Reshaping a minibinder against BolA

The target is the cell division protein BolA from Alteromonadaceae.

Target sequence: MNLDEIKSLLAEAIEHEELTVEHEDNYYLAITIVSPLFEGLRSVKRQQMVYQPLNAMIADGTIHAVKIKAFTAEEWRMHKKLNF

Starting binder: SEEEEDVDEEDLEEFWETMKEVFKQLIERSGKKGQAAEILKKMKKRFKKGAKNGEIPFNFEFEQ

A model of the two together, with the target as the first chain:
């Protein structure tokens, strides 16, 4: 599995301020993404947007499991303040 | 503390519909196309549970 390829697919498809792609325990593709496109959207809707560019790789077996943390810029600023 | 997000069932149904073709292809790859309706039903339940937590597995194993 090539994390750089996956990160590039996400970066090209979704406007973002932050994007992190990691592989956890050979099971989860862990994605953290900060985007203005998530404003006003609930978690499930944000997940839908993130899955769109990945679906082909999921369908062909390249990606086995996905974990998503999706933030607006304001939520991310609050998250960093509490976790630094 | 970790808590399940409160999610709208209509949003989960819509999300499933956007992912249903992916799951059909996964079933085809598994060689179990003849059981697709039953397997999709089980996958849908697991998918909805995972979507509530933001953690969805796509590698399914089925045992007799």
């Amino acid at each position: 599995m090539n994390l750089d390829e996956i990160k590039s697919l996400l970066a090209e498809a979704i406007e973002h301020e932050e994007l992190t792609v990691e592989h956890e325990d050979n099971y989860y593709l862990a994605i953290t993404i900060v985007s203005p496109l998530f404003e006003g959207l609930r978690s499930v809707k944000r997940q839908q947007m993130v899955y769109q560019p990945l679906n082909a790789m999921i369908a062909d077996g390249t990606i086995h499991a996905v974990k998503i943390k999706a933030f607006t810029a304001e939520e991310w600023r609050m998250h960093k303040k509490l976790n630094f | 503390s970790e808590e399940e997000e409160d999610v709208d069932e209509e949003d989960l149904e819509e999300f499933w519909e956007t992912m249903k073709e992916v799951f059909k292809q996964l079933i085809e790859r598994s060689g179990k196309k003849g059981q697709a309706a039953e397997i999709l039903k089980k996958m849908k339940k697991r998918f909805k549970k995972g979507a509530k937590n933001g953690e969805i597995p796509f590698n399914f194993e089925f045992e007799q």

All structures and gains or losses in binding described here are computational predictions, and none has been checked by experiment.

1. What does F15S+M19W+L26V do to the binder's first helix? Phe15 lies against BolA's Val44, Gln47, Gln48 and Tyr51, Met19 against its Tyr51 and Asn55, and Leu26 against its Ala59. The mutant ranks far worse than the starting design, which remains the parent. Ser15 reaches only Val44, Trp19 keeps Tyr51, and Val26 shifts to the target's Ile58. Trading a broad ring for a small polar group probably leaves this surface poorly covered.

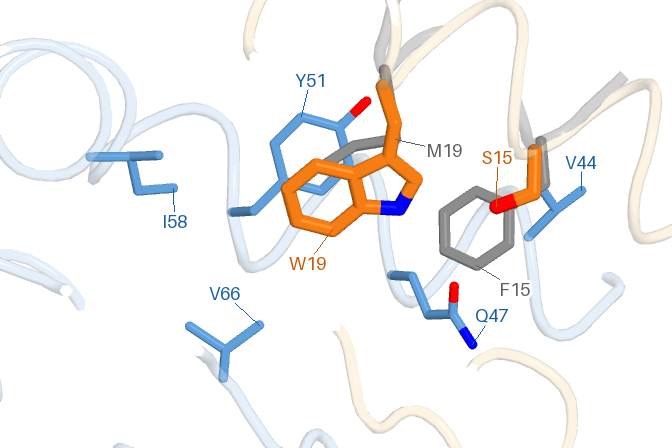
F15S and M19W near BolA's Val44, Gln47 and Tyr51, with the old binder overlaid on the new pose, old side chains gray, new ones orange and target residues blue. Dashes in these pictures mark polar contacts in a single prediction; the text counts only contacts that most of the models share.

2. How does E5H+D8W+F15M+I56M fare? Besides Phe15, it replaces Glu5 and Asp8, loop residues that graze BolA's Ser43 and Arg42, and Ile56, a strand residue touching its Tyr51. Predicted binding is greatly reduced. His5 finds no lasting partner, Trp8 meets the target's Val44, and Met56 loses Tyr51. Met15 keeps all the ring's neighbours, though a flexible chain may fit them less snugly.

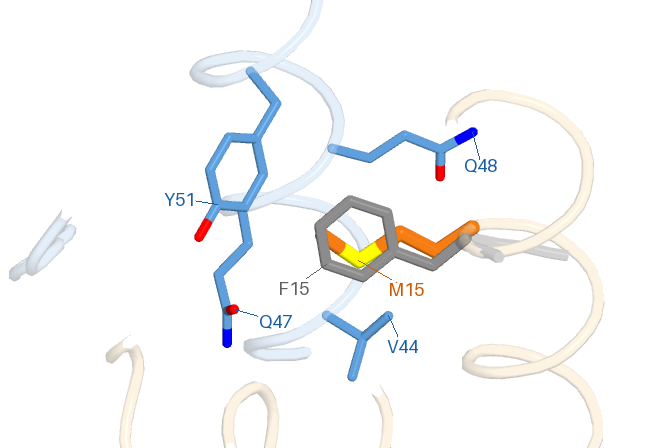
F15M among BolA's Val44, Gln47, Gln48 and Tyr51.

3. What about D8Y+D11E+F15L+E55N? Alongside Asp8 and Phe15, this changes Asp11, which forms a salt bridge with BolA's Lys45, and Glu55, which rests on its Tyr28 and Lys67. The modelled interface deteriorates sharply. Tyr8 and Glu11 both engage the target's Arg42, but Asp11's bridge to Lys45 is gone, Asn55 makes only glancing contact, and Leu15 misses Gln47 and Tyr51. Leucine may be too short to span the ring's patch.

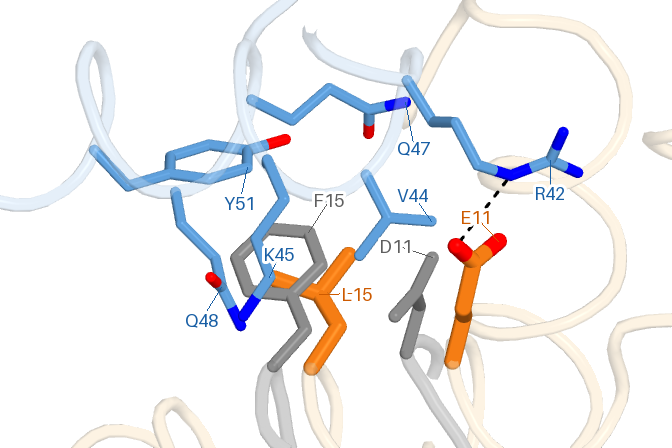
F15L and D11E with BolA's Arg42, Val44, Lys45 and Tyr51.

4. Where does F15L+T18E+F58L+Q64D lead? The binder's Phe58 sits in a loop, nestled among BolA's Tyr51, Ile58, His64 and Val66, with a backbone hydrogen bond to His64. Thr18 skims the target's Gln48 and Asn55, and the binder's Gln64 is free. This mutant ranks worse. Glu18 gains a hydrogen bond to Gln48, but Leu15 again falls short and Leu58 keeps only Tyr51 and Val66. Shrinking both aromatic residues plausibly outweighs the new bond.

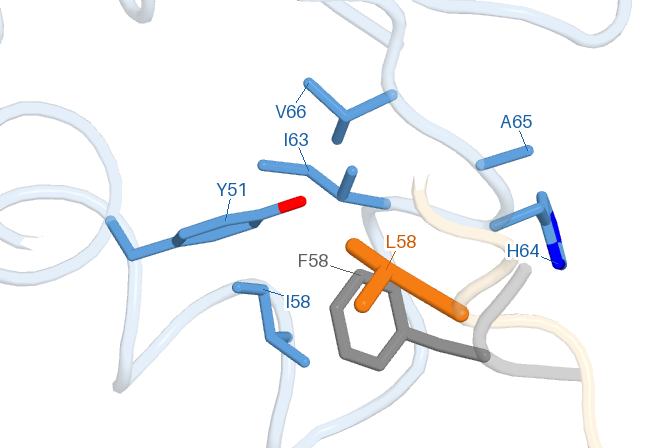
F58L beside BolA's Tyr51, Ile58, His64 and Val66.

5. What follows from V7P+F15M+A51K+F58A? Both phenylalanines change, together with Val7, which touches BolA's Val44, and Ala51 in the second helix, whose backbone bonds to the target's Gln47. The combination is predicted to be severely damaging. No reliable binding arrangement emerges, so new contacts cannot be read, but alanine would fill little of the space Phe58 occupied.

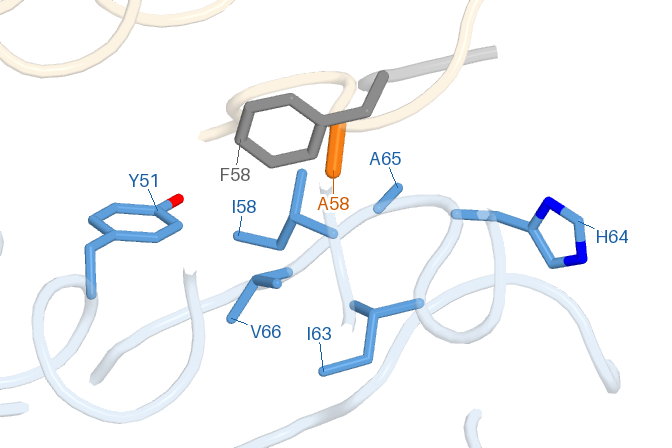
F58A with BolA's Tyr51, Ile58, His64 and Val66.

6. And D11I+E14P+A51E+F58Q? Along with Ala51 and Phe58, it replaces Asp11 and Glu14, the helix residues that pair with BolA's Lys45. It ranks far worse, and its position on the target is uncertain. Likely liabilities include the lost charge pairs, a proline inside a helix and a polar amide at a largely hydrophobic site.

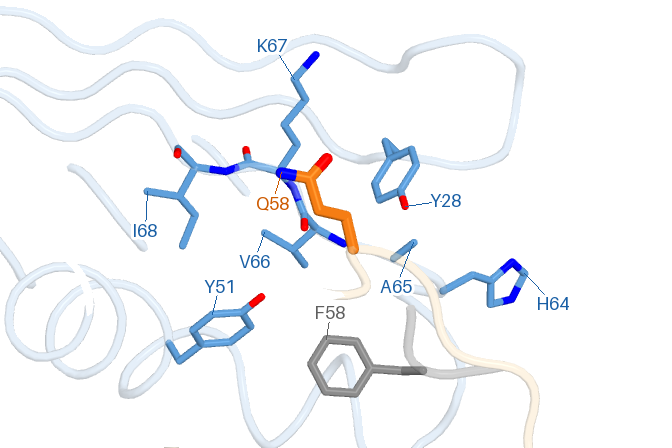
F58Q, overlaid on the earlier design's pose, near BolA's Tyr51, His64 and Val66.

7. What happens with E2N+P57I+N59D? Glu2 has no regular partner, while Pro57 in the strand and Asn59 in the following loop only brush BolA around Tyr27 and His64. The modelled interface improves, and this mutant becomes the parent. Ile57 lies against the target's Tyr27 and Tyr28, Asp59 hydrogen-bonds to Tyr27 and His64, and Asn2 stays unengaged. Isoleucine suits a strand better than proline, and a carboxylate is a good hydrogen-bond acceptor, so either could contribute.

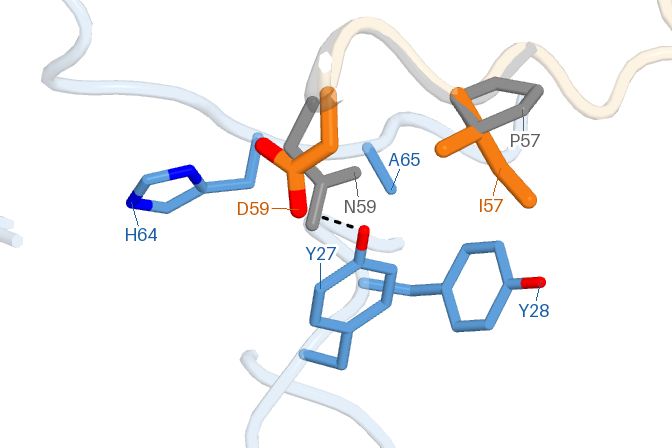
P57I and N59D beside BolA's Tyr27, Tyr28 and His64.

8. How does the new parent respond to M19A+E55V+I57P? Met19 touches BolA's Tyr51 and Asn55, Glu55 now forms a salt bridge with its Lys67, and Ile57 meets its Tyr27 and Tyr28. Predicted binding is reduced. Val55 swaps the charge pair for packing against Tyr28 and Lys67, Ala19 loses touch with the target, and the restored proline makes only faint contact. Thinner packing at 19 and 57 is a reasonable explanation.

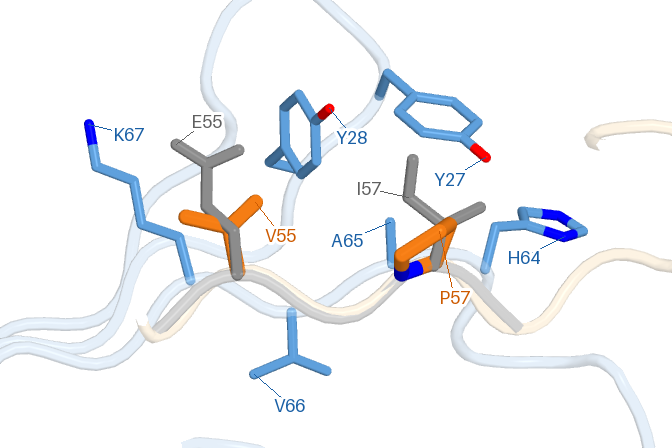
E55V and I57P with BolA's Tyr27, Tyr28 and Lys67.

9. What comes of D8Q+F15L+T18L+D59T? In this parent Asp8 pairs with BolA's Arg42 and Asp59 bonds to its Tyr27 and His64, while Phe15 and Thr18 face the target's helix as before. The mutant ranks worse. Leu18 gains contact with the target's Gln48, but Gln8 cannot form a salt bridge, Thr59 drops the bond to His64, and Leu15 again misses Gln47 and Tyr51. These losses may add up.

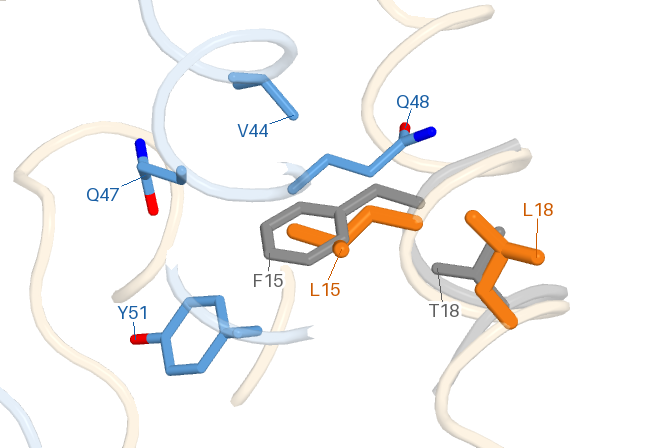
F15L and T18L facing BolA's Val44, Gln47, Gln48 and Tyr51.

10. What is the effect of M19I+G34K+E55V? Met19 and Glu55 touch the target's Tyr51 and Asn55, and its Lys67, respectively, whereas Gly34 lies in a loop clear of the interface. The set is predicted to be damaging. Ile19 keeps only Tyr51, Val55 again meets Tyr28 and Lys67, and Lys34 stays unengaged. The contacts offer no clear explanation, though replacing a loop glycine could strain the binder itself.

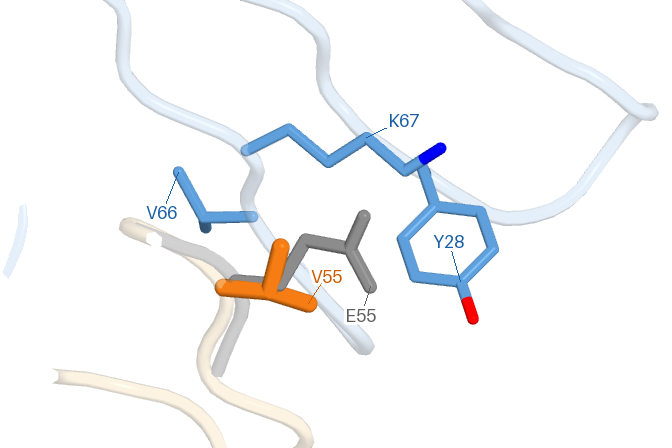
E55V beside BolA's Tyr28, Val66 and Lys67.

11. What do the side chains of L12M+I56F+F58W bring? Leu12 touches BolA's Val44, Ile56 meets its Tyr51 and pairs with the Val66 backbone, and Phe58 occupies the neighbouring site. The modelled interface deteriorates. Met12 keeps Val44 and Trp58 extends to the target's Ile63 and Ala65, but Phe56 loses Tyr51 and the binder's Asp11 lets go of Arg42 and Val44. Extra bulk may shift the binder enough to cancel tryptophan's wider reach.

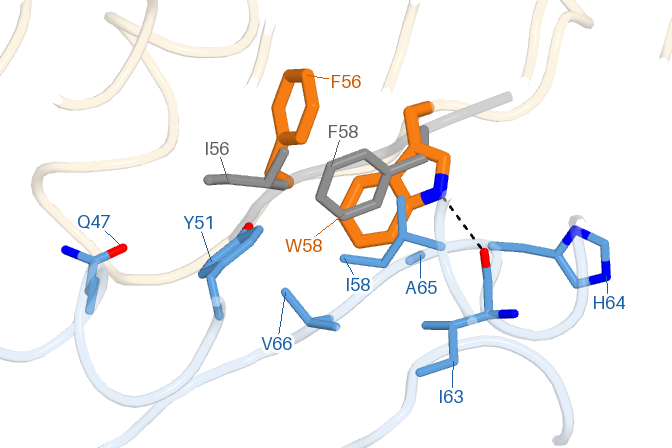
F58W and I56F near BolA's Tyr51, Ile58, Ile63, His64 and Val66.

12. Where does F15N+M19H+E55D+F58M rank? It replaces Phe15, Met19 and Phe58, all neighbours of BolA's Tyr51, and shortens Glu55, the partner of its Lys67. It falls far below the parent, with no dependable docking mode. Removing both rings while adding polar groups probably dismantles the hydrophobic heart of the interface.

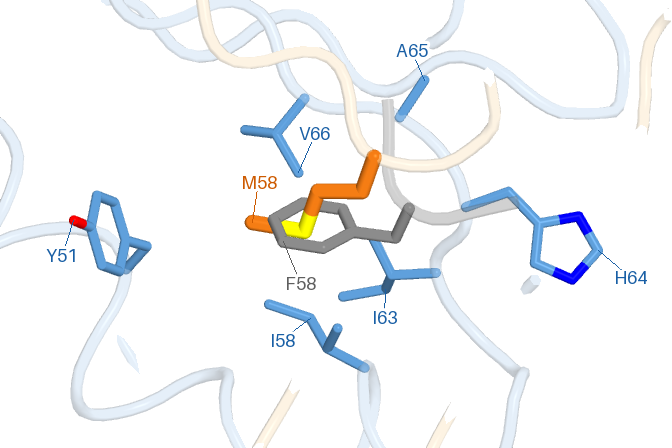
F58M with BolA's Tyr51, Ile58, His64 and Val66.

13. How does T18V+M19V+E55V+I56L fare? Thr18 is on the fringe of BolA's Gln48 and Asn55, Met19 and Ile56 touch its Tyr51, and Glu55 pairs with its Lys67. Predicted binding is improved, and all four substitutions pass into the new parent. Val18 and Val19 both meet Tyr51, Val55 lies against Tyr28 and Lys67, and Leu56 trades Tyr51 for Ile68 while keeping its backbone bond to Val66. This nonpolar packing seems to outweigh weaker contact elsewhere, including at the target's Asn55 and Tyr27. E55V also appeared in mutants 8 and 10, so it is no guarantee of a gain.

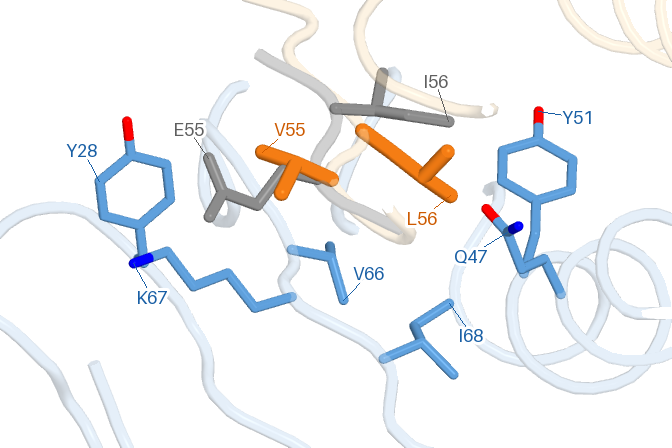
I56L and E55V with BolA's Tyr28, Tyr51, Val66, Lys67 and Ile68.

14. What does V22L+Q25A+V55I do? In the helix, Val22 touches BolA's Ile58 and Ala59, and Gln25 just reaches Ala59. In the strand, Val55 rests on the target's Tyr28 and Lys67. The mutant ranks worse. Leu22 adds Tyr51, but Ala25 loses contact and Ile55 only skims its neighbours. Even one extra carbon may disturb the fit at 55.

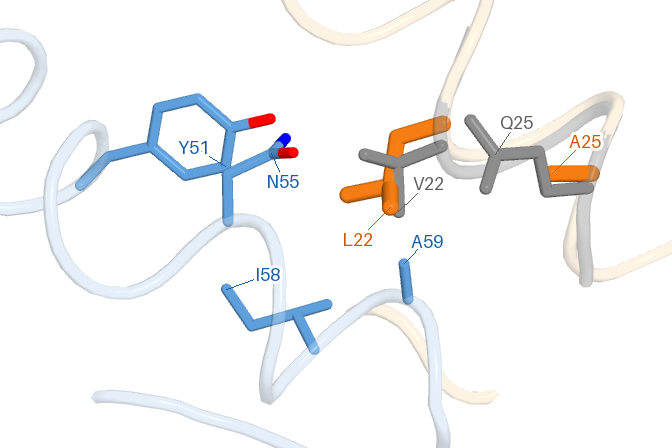
V22L and Q25A facing BolA's Tyr51, Asn55, Ile58 and Ala59.

15. What about V22M+L56I+I57L+F62W? Besides Val22, it changes Leu56, which touches BolA's Ile68, and Ile57 and Phe62, both now in marginal contact with its Tyr27. Predicted binding drops steeply. Met22 adds the target's Asn55 and Leu57 meets Tyr28, but Trp62 is unengaged, Ile56 loses Ile68, and the binder's Val18 leaves Tyr51. Branching next to the backbone at 56 may suit this parent poorly, although earlier parents carried isoleucine there.

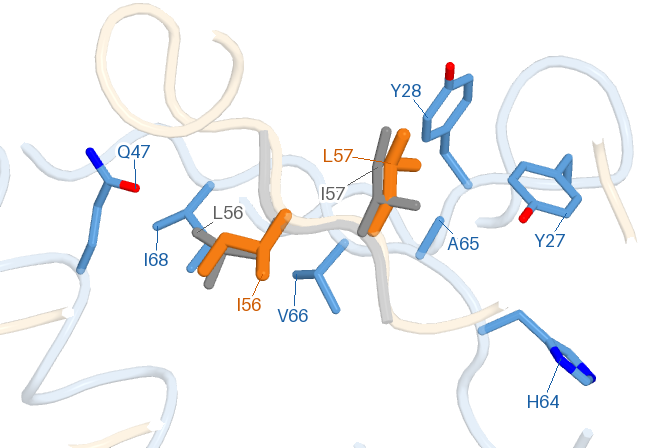
L56I and I57L near BolA's Tyr27, Tyr28, Val66 and Ile68.

16. What results from L12K+R29H+G54A+L56I? Leu12 touches BolA's Val44, Arg29 bonds to its Asp60 backbone, and Gly54 and Leu56 pair with the backbone of its Ile68 and Val66. The changes are predicted to be highly damaging. The strand pairing survives and Ala54 adds the target's Gln47, but His29 misses Asp60 and Lys12 puts a charge beside nonpolar Val44. As in mutant 15, Ile56 loses Ile68 and Val18 leaves Tyr51, hinting at a shared cause.

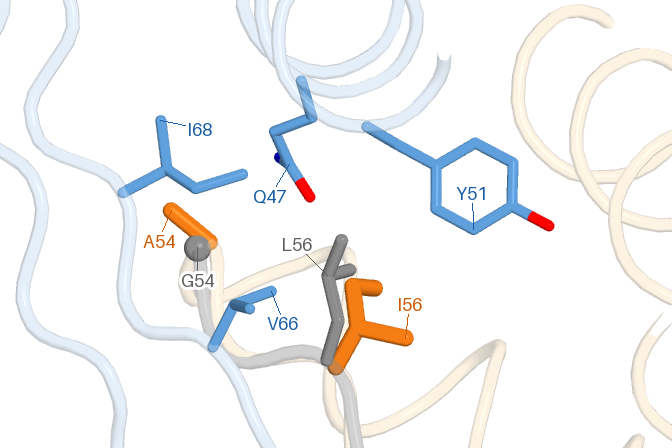
L56I and G54A with BolA's Gln47, Tyr51, Val66 and Ile68.

17. How does the helix take D8S+D11W+F15L+L26Y? Asp8 and Asp11 pair with BolA's Arg42, Asp11 also with Lys45, and Phe15 and Leu26 cover the target's Val44 to Tyr51 patch and Ala59. The modelled interface deteriorates badly. Ser8 and Tyr26 make no lasting contact, Trp11 meets Ser43 and Val44, Leu15 keeps only Val44, and the binder's Glu14 parts from Lys45. Losing charge pairing and aromatic packing together probably unseats the helix.

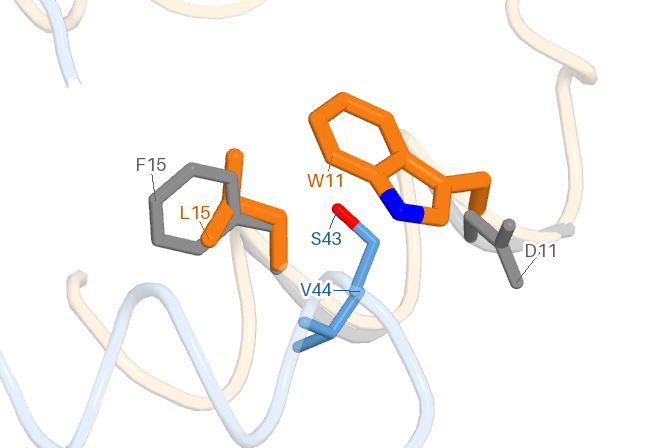
D11W and F15L near BolA's Ser43 and Val44, with the old binder overlaid on the new pose.

18. What is the outcome of V19E+L26G+A51M+F58M? Val19 and Phe58 touch BolA's Tyr51, Leu26 meets its Ala59, and the binder's Ala51 bonds to its Gln47. This mutant ranks worse. Met51 gains the target's Val44 and Tyr51, and Glu19 bonds to Asn55, but Val18, Glu19 and Met58 all lose Tyr51 and Gly26 hardly reaches Ala59. Uncovering that tyrosine may be costly, and glycine tends to weaken helices.

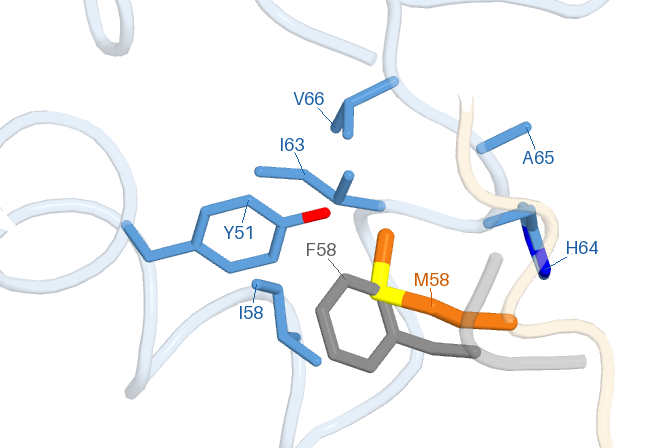
F58M among BolA's Tyr51, Ile58, His64, Ala65 and Val66.

19. What does F23M+S30A+A36K change? These residues lie in the binder's two helices, and none makes persistent contact with BolA. The mutant is predicted to be tolerated, ranking level with the parent, which is retained. The new side chains also stay off the target, which likely explains why little changes beyond some reshuffled contacts elsewhere.

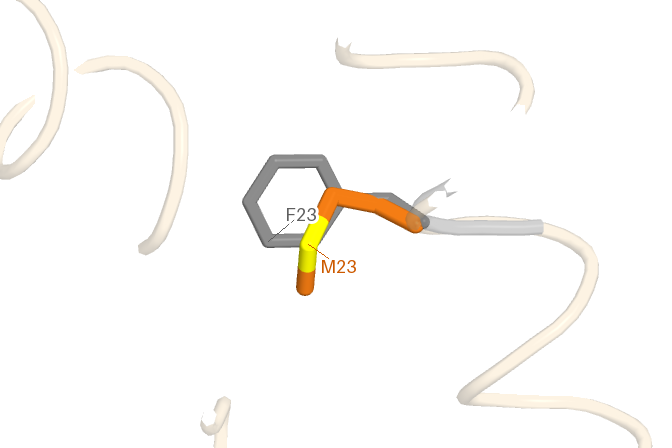
F23M, with no target residue close enough to be drawn.

The best design overall is mutant 13, which carries E2N+T18V+M19V+E55V+I56L+P57I+N59D. It ranks better than the start, and its interface is predicted with confidence.

Final binder: SNEEEDVDEEDLEEFWEVVKEVFKQLIERSGKKGQAAEILKKMKKRFKKGAKNGVLIFDFEFEQ

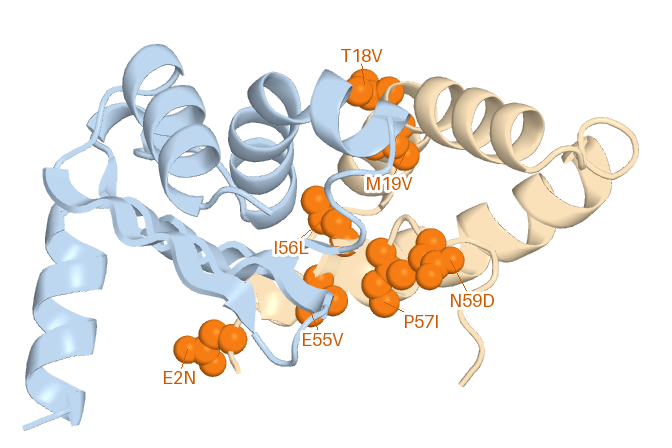
The final complex, with BolA pale blue, the binder pale orange and side chains that differ from the start as orange spheres.

What does BolA want from a binder? The predictions favor phenylalanine at binder positions 15 and 58, flanking the target's Tyr51. Every mutant that replaced either ranked worse, though always with other substitutions alongside. They also favor nonpolar residues along the helix: Leu12 at the target's Val44, valines 18 and 19 at Tyr51, and Val22 and Leu26 toward Ile58 and Ala59. Acids at binder positions 8, 11 and 14 complement the target's Arg42 and Lys45, while Arg29 reaches its Asp60.

Along the strand, the models favor backbone pairing from binder positions 54, 56 and 58 to the target's Ile68, Val66 and His64, with Val55 against Tyr28 and Lys67, and Leu56 against Ile68. The binder's Ile57 and Asp59 arrived with a predicted gain, but neither is a firm contact in the final model. The predictions argue against shrinking the aromatic anchors, putting polar groups on the hydrophobic face, stripping out the acids, or placing proline or glycine in the binding helix.